The target, an MmgE/PrpD family protein: MQAAKDPKGLIRESYAIEGITESECRSVFLDWALSLGPQDDVMAALRGLIAAHAVAAPDHPMSGVLRDALAHPATPMRRGGRRARLGYTD

The starting design, a minibinder of 76 residues: QHHMTRKDLNKQIKKTFKRMAKFLKEIEEIAEEAGEGPEEVLGSFALNLYEEAIEVLKEYYPDMSLDEIIEYLLSQ

Structure prediction before any mutation:
Amino acid sequence: MQAAKDPKGLIRESYAIEGITESECRSVFLDWALSLGPQDDVMAALRGLIAAHAVAAPDHPMSGVLRDALAHPATPMRRGGRRARLGYTD
Amino acid sequence: QHHMTRKDLNKQIKKTFKRMAKFLKEIEEIAEEAGEGPEEVLGSFALNLYEEAIEVLKEYYPDMSLDEIIEYLLSQ
């Protein structure tokens, strides 16, 4: 059965693209996250990707993206006060 | 086995941007129908994805408003 939840293989392929940027990696990560189904445990899948890729290549931009996603699952603290991004309330 | 090229990556990123725009549009419509902001209708992880998608798109299109970006991408 599928060991790591990377259905399109895009996370894996990002490690093979020479010169890939952090911004490109963030785009690939978002595609991956949006591909997960309602039954998926997102944090478990994220830990699986880190184990599969980030440990072996700790300095790769995608590894930074994956670690940041695991470390900051909660919303930014400023969101609780006033939403400066986008101005949804104003 | 064929590795994804730079050209393949660029094509995939364009598809991802359209997908992000669709996601953002759907969330804004759900929130508007509910009369609430996205933080009221999303769980925290989905809200993080929502905000991250906006950040990524604004980085690629720094001179466009979010509404302009979404409209442009969905027209592709």

The site centers on a helical stretch of the target where the charged residues E24, R26 and D31 lie among the nonpolar L30, A33 and L34. The binder meets it with two helices. Helix 1 runs past target E24, S27, D31 and L34, while the loop before it rests on target L10, E13 and I17. Helix 2 faces target R26, L30 and A33 and reaches the loop around target P73. All structures and outcomes described here are computed, and none has been observed by experiment.

Each step changes the running best, initially the starting design, and is compared with it. Mutations always refer to the binder.

Step 1 is E39S, at a loop glutamate with no lasting target contact. The mutation is predicted to be neutral and is not kept. The binder shifts on the target, but the serine also finds no partner, which suggests that the charge here matters little.

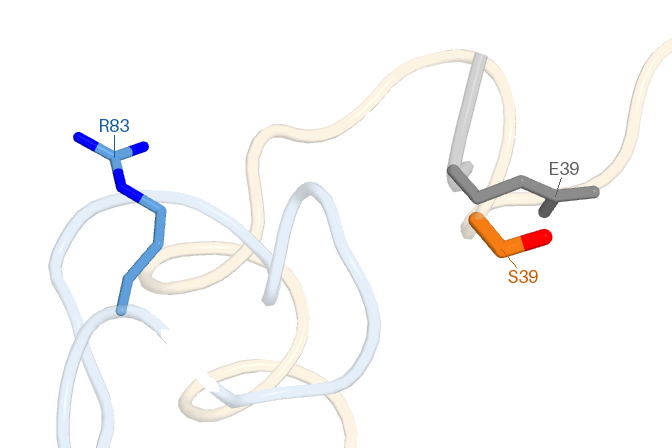
E39S is shown with target R83, with the old side chain in gray, the new one in orange and the target in blue. Dashes in these pictures mark polar contacts in a single prediction; some don't hold up in repeat predictions, and the text doesn't count them.

Step 2 combines R19K, L47P, L49P and E55R. In helix 1, binder R19 forms a salt bridge with target D31, lies against L34 and hydrogen-bonds to its backbone, all close to the like charge of K8. In helix 2, L47 has no steady partner, L49 rests on target A33, and E55 pairs with target R26. The result is a poorer predicted binder and is dropped. The lysine keeps the salt bridge but loses the hydrogen bond, the prolines only graze the target, and binder R55 sets a positive charge beside target R26. Repulsion and helix distortion are both plausible causes.

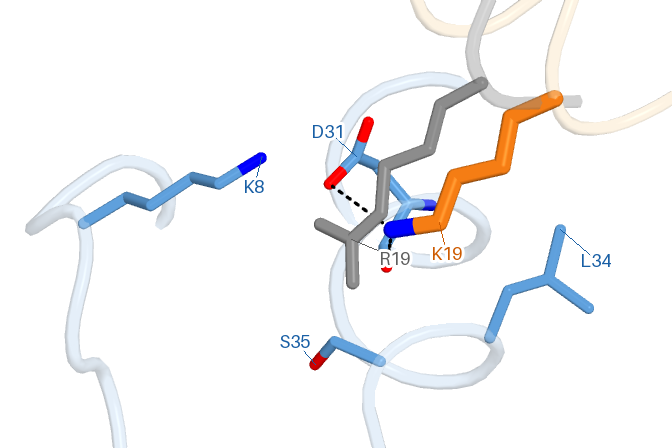
R19K is shown with target K8, D31, L34 and S35.

Step 3, F45L, changes a helix 2 residue that sits against target V42. It is computed to be unfavorable, so phenylalanine stays. Leucine still reaches target V42, and no lost partner explains the result. The broader aromatic ring may simply fill the space better.

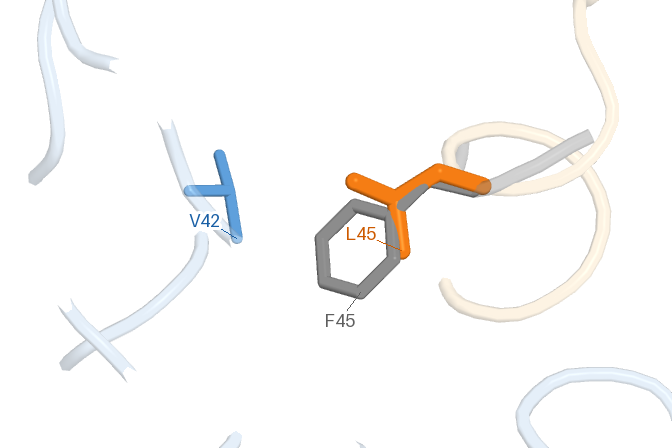
F45L is shown beside target V42.

In step 4, E59Q removes a helix 2 charge that pairs with target R26. Predicted binding is about the same, and the running best stands. The pose moves and the glutamine only brushes target S23 and R26. This salt bridge appears dispensable by itself, perhaps because binder E52 and E55 can serve the same arginine.

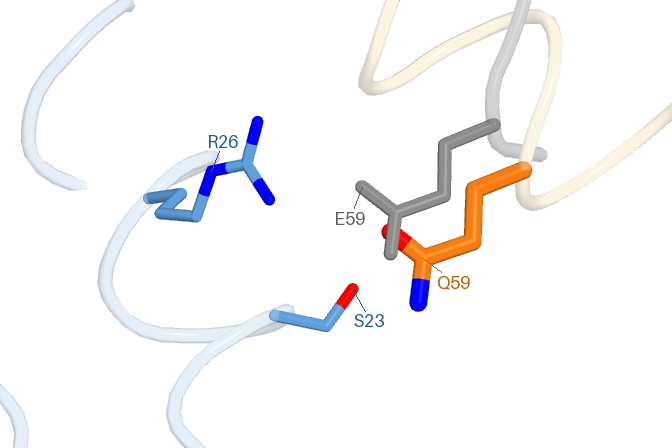
E59Q is shown with target S23 and R26.

Step 5 makes E51S in helix 2, where the glutamate skims target P76 and R79. The change is computed to be neutral and is left behind. In the shifted pose the serine has no regular contact, consistent with a peripheral position.

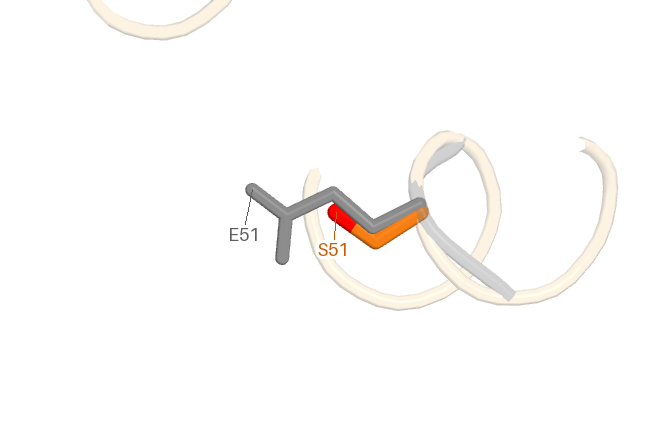
E51S is shown with the old binder laid onto the new pose and no target residue near enough to draw.

Step 6 brings together L9V, F17W, Y50A and E55M. Binder L9 nestles among target I17, I20 and E24, and binder F17 lightly touches target S27. On helix 2, Y50 lies against target R85 and L86, and E55 pairs with target R26. The set is predicted to be deleterious and is discarded. The tryptophan gains a hydrogen bond to target S27, but the valine retains only I17, and the alanine and methionine lose touch with the target. Binder E52 also loses its salt bridge to target R26. The lost packing and charge pairing probably outweigh the gains, although no single mutation can be blamed.

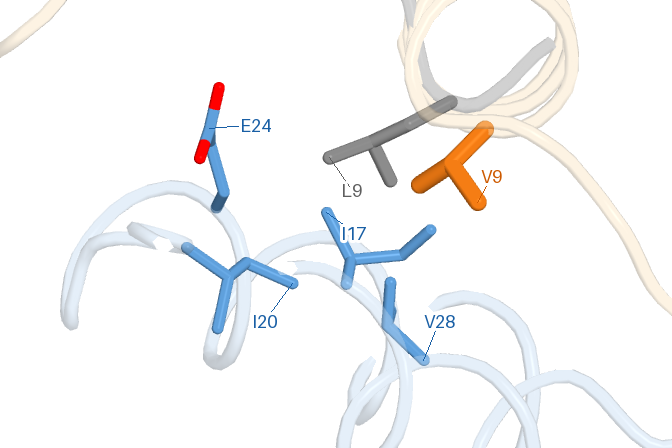
L9V is shown with target I17, I20, E24 and V28.

Step 7, N48S, shortens a helix 2 side chain that hydrogen-bonds to the backbone of target P73. The prediction is essentially unchanged, and asparagine remains. The binder repositions and the serine holds no contact, so the original hydrogen bond seems to contribute little.

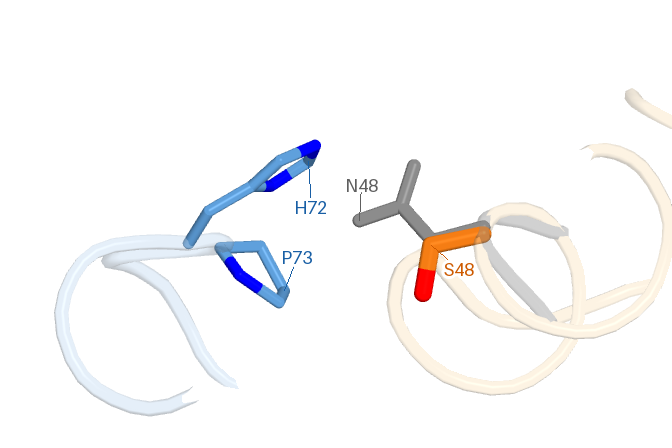
N48S is shown with target H72 and P73, the old binder laid onto the new pose.

Step 8 introduces N10P in helix 1, where the asparagine makes only glancing contact with target E24. This variant is a poorer predicted binder and is set aside. The proline has no steady partner, the pose changes, and binder E55, V56 and E59 all lose interactions with target R26. Proline lacks the backbone NH used in helical hydrogen bonding, so a disturbance in helix 1 may alter how helix 2 is presented.

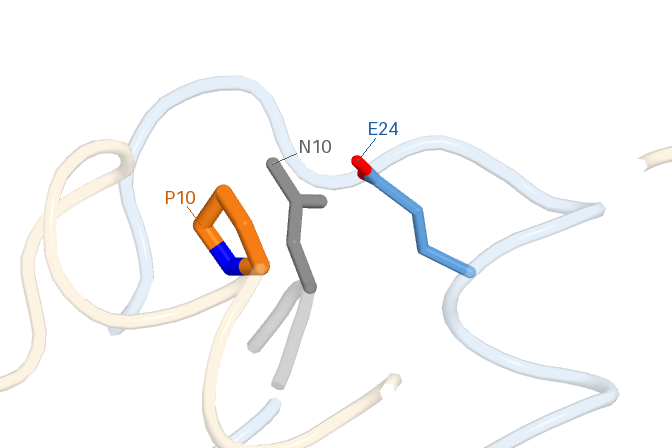
N10P is shown beside target E24.

Step 9 consists of Q1R, R19L, F23Y and E59N. Binder Q1 has no regular contact, R19 engages target D31 and L34, binder F23 also leans on L34, and binder E59 pairs with target R26. Together the mutations are computed to be unfavorable, and none is kept. The leucine and tyrosine both meet target L34, and the new arginine stays free. The polar contacts of positions 19 and 59 vanish, while binder E51 gains a salt bridge to target R78. The polar losses may add up, but their cost cannot be separated from that of the added tyrosine hydroxyl.

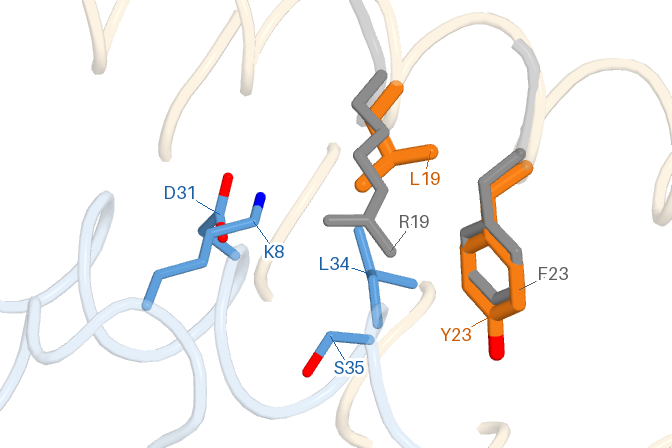
R19L and F23Y are shown with target K8, D31, L34 and S35.

Step 10 is L47V, at a helix 2 position without a persistent target contact. It is predicted to be deleterious, and leucine is retained. Valine makes no contact either, so the interface offers no explanation. Leucine may better support the binder's own helix or packing.

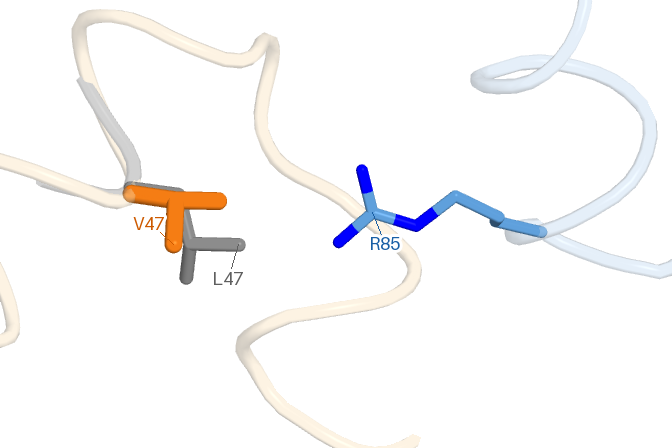
L47V is shown with target R85, the old binder laid onto the new pose.

Step 11 joins R6N, Y50V, E52W and A53I. Binder R6, in helix 1, pairs with target E24 and hydrogen-bonds to the backbone of E18 and G19. Binder Y50 rests on target R85 and L86, binder E52 engages target R26 and L30, and binder A53 just reaches L30. The combination is predicted to be neutral and is not adopted. The tryptophan spreads over target F29, L30 and A69, and the isoleucine settles on L30. Meanwhile position 6 loses its polar bonds, position 50 disengages, and positions 52 and 55 no longer pair with target R26. New nonpolar packing plausibly offsets these losses.

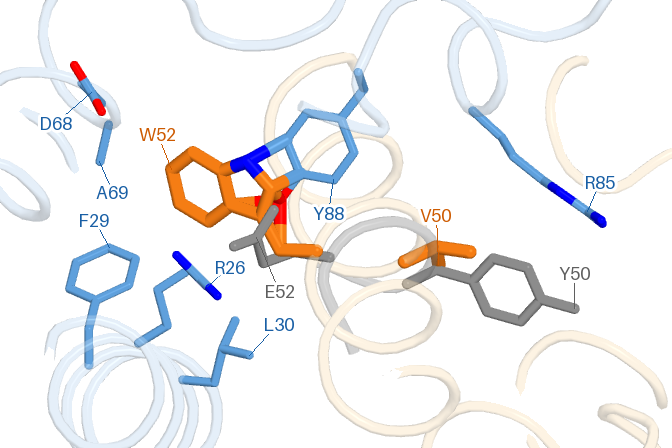
E52W and Y50V are shown with target R26, F29, L30, D68, A69, R85 and Y88.

In step 12, T16H replaces a helix 1 threonine that lies against target D31 and hydrogen-bonds to it. The result is a far poorer predicted binder and is rejected. Histidine touches and hydrogen-bonds to both target K8 and D31, but the pose shifts and contacts rearrange around binder M4, R6, L9 and N10. The ring may be too bulky for this close approach, though the contacts alone do not account for so large a loss.

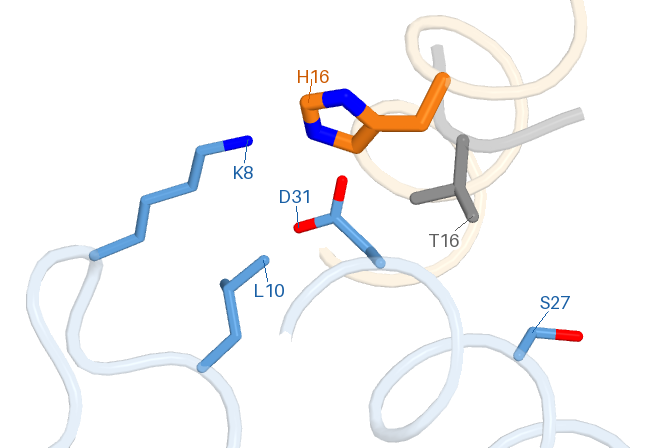
T16H is shown with target K8, L10, S27 and D31.

Step 13, L47E, returns to the helix 2 leucine that has no steady partner. The mutation is computed to be unfavorable and is dropped, even though the glutamate forms a salt bridge with target R78. As with valine, the cost may lie within the binder, and a surface ion pair apparently does not repay it.

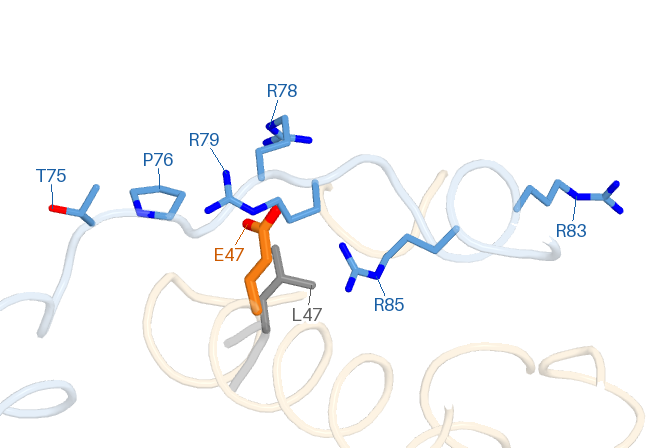
L47E is shown with target T75, P76, R78, R79, R83 and R85.

Step 14 makes L49V in helix 2, where the leucine rests on target A33. It is predicted to be beneficial, and this variant becomes the running best. The pose adjusts and the valine lies against target L34. A shorter nonpolar side chain may let the binder sit more comfortably on the target helix.

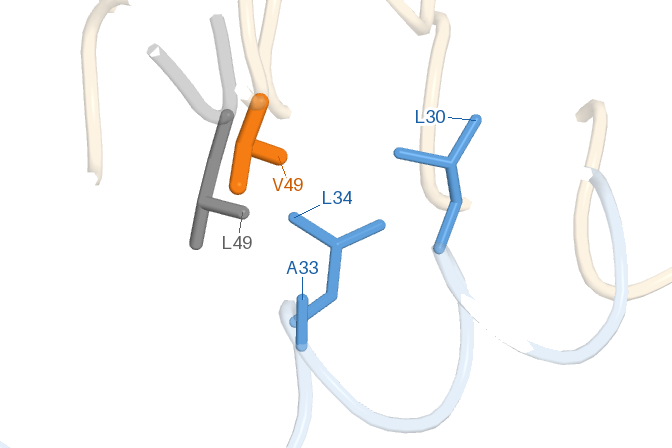
L49V is shown with target L30, A33 and L34.

Step 15 applies M4L, I13V, F23I and E39G. Binder M4 covers target L10, E13 and I17, with a backbone hydrogen bond to E13. Binder I13 meets target E24 and S27, binder F23 meets target L34, and binder E39 now grazes target R78. The set is predicted to be strongly deleterious and is discarded. The binder can no longer be placed reliably on the target, so no new contacts can be assigned. Trimming or reshaping several nonpolar contact residues may undermine the fit, and glycine may loosen the loop, but the individual effects are unresolved.

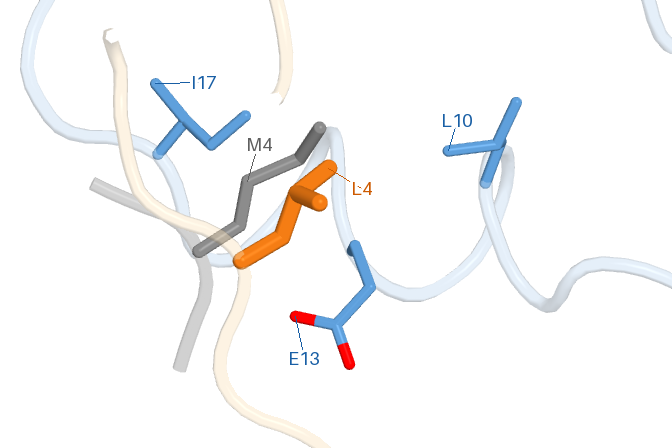
M4L is shown with target L10, E13 and I17.

Step 16 combines T5S, V49L, E52L and E55D. Binder T5, in the opening loop, brushes target I17, and binder V49 rests on target L34. Binder E52 and E55 both pair with target R26, with E52 also touching target L30. The net effect is computed to be neutral, so the running best keeps V49. The restored leucine meets target L30 and A33, and binder L52 lies across target R26, F29 and L30. The serine changes little and the aspartate has no partner. As in step 11, nonpolar packing at position 52 may compensate for what is given up.

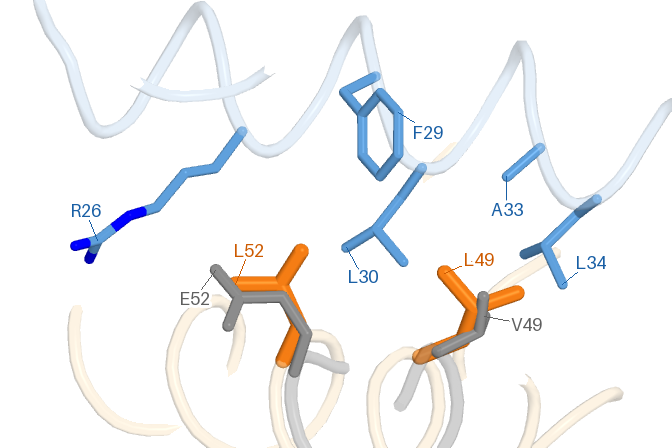
V49L and E52L are shown with target R26, F29, L30, A33 and L34.

Step 17 comprises R19M, G43S, S44P and E52Q. Binder R19 still bonds to target D31 and L34 near the like charge of K8. The loop residue G43 has no steady contact, binder S44 sits on target A74, and binder E52 engages target R26 and L30. This variant is a better predicted binder, and all four mutations are carried forward. The methionine lies against target D31 and L34, and the glutamine keeps L30 without the salt bridge. The serine has no regular partner, and the proline skims target P73. Relief of repulsion from target K8 may help, as may a proline at the start of helix 2, where its ring is more easily accommodated than within a helix. Neither effect is isolated.

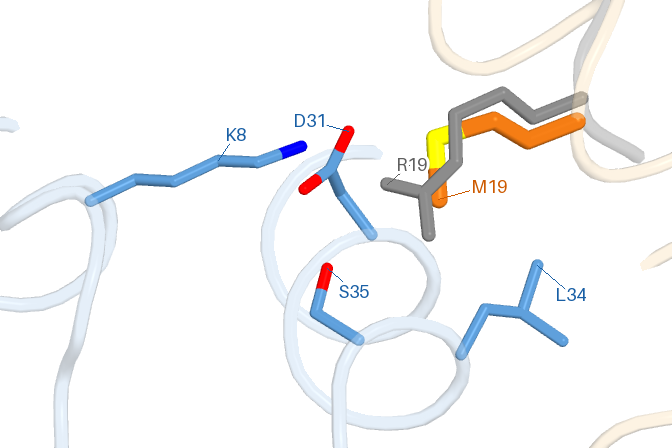
R19M is shown with target K8, D31, L34 and S35.

Step 18 is N48H, at an asparagine that now touches and hydrogen-bonds to target H72. The mutation is computed to be favorable and joins the running best. Histidine fits against target F29, A69 and H72. As the pose shifts, binder H3 gains a hydrogen bond to target E13, and binder R6 and L9 gain packing on target I17 and V28 respectively, while some earlier contacts in that region lapse. Since serine was neutral here in an earlier background, the benefit likely comes from a ring covering surface that the smaller side chains leave open.

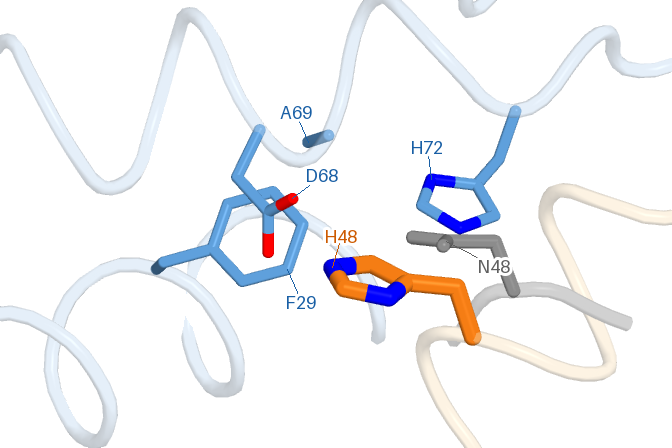
N48H is shown with target F29, D68, A69 and H72.

In step 19, M19Y replaces the methionine lying on target L34. It is predicted to be neutral, and methionine stays. The tyrosine only grazes target L34, and binder F45 loses contact with target H72. The position seems to tolerate a ring without profiting from it.

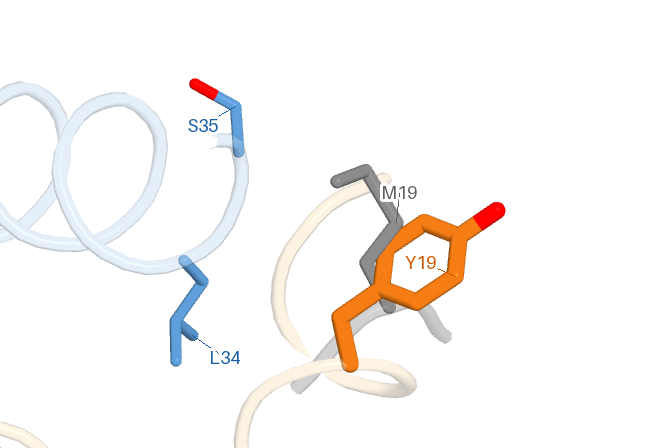
M19Y is shown with target L34 and S35.

The overall best design carries R19M, G43S, S44P, N48H, L49V and E52Q. It is a far better predicted binder than the start, and its interface is modelled with confidence.

Its sequence: QHHMTRKDLNKQIKKTFKMMAKFLKEIEEIAEEAGEGPEEVLSPFALHVYEQAIEVLKEYYPDMSLDEIIEYLLSQ

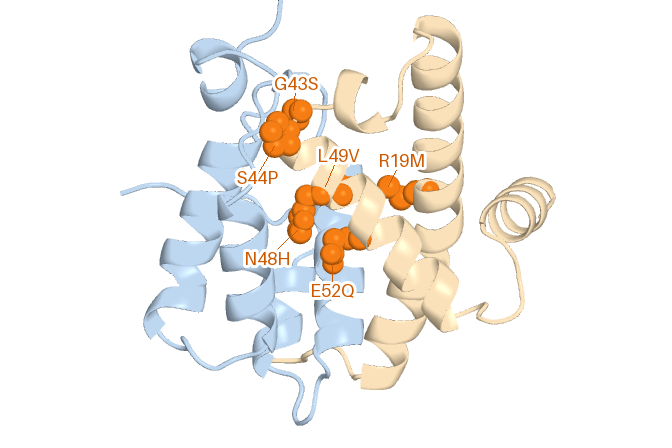
The whole final complex is shown with the target in pale blue, the binder in pale orange and the side chains that differ from the start as orange spheres.

The predictions favor a binder that covers the target's nonpolar F29, L30 and L34 with well-fitted side chains. On helix 2, that means an aromatic F45 against target F29, V42, H72 and A74, a histidine ring at 48 against target F29, A69 and H72, and a compact valine at 49, which ends up on target F29 and L30. Single mutations support each of these choices. Binder Q52, A53 and V56 add to the cover of target L30, while binder S43 and P44 meet the target loop from H72 to T75.

On helix 1, the predictions strongly prefer the small, hydrogen-bonding T16 to histidine opposite target D31. Nonpolar binder M19, M20 and F23 surround target L34, and binder M4, L9 and I13 cover the surface formed by target L10, I17 and V28, although the evidence for preserving M4, L9, I13 and F23 comes from combined mutations. Complementary charges border this packing, with binder R6 at target E24 and binder E55 and E59 at target R26. The charge at 59 can be removed at little predicted cost.

The predictions disfavor proline within the helices, as distinct from the start of helix 2, along with trimming several nonpolar contacts at once and replacing binder L47 despite its lack of a target partner. A positive charge facing target R26 is also suspect. An added hydrogen bond or salt bridge does not by itself improve predicted binding at this site, where side-chain fit appears to count for more.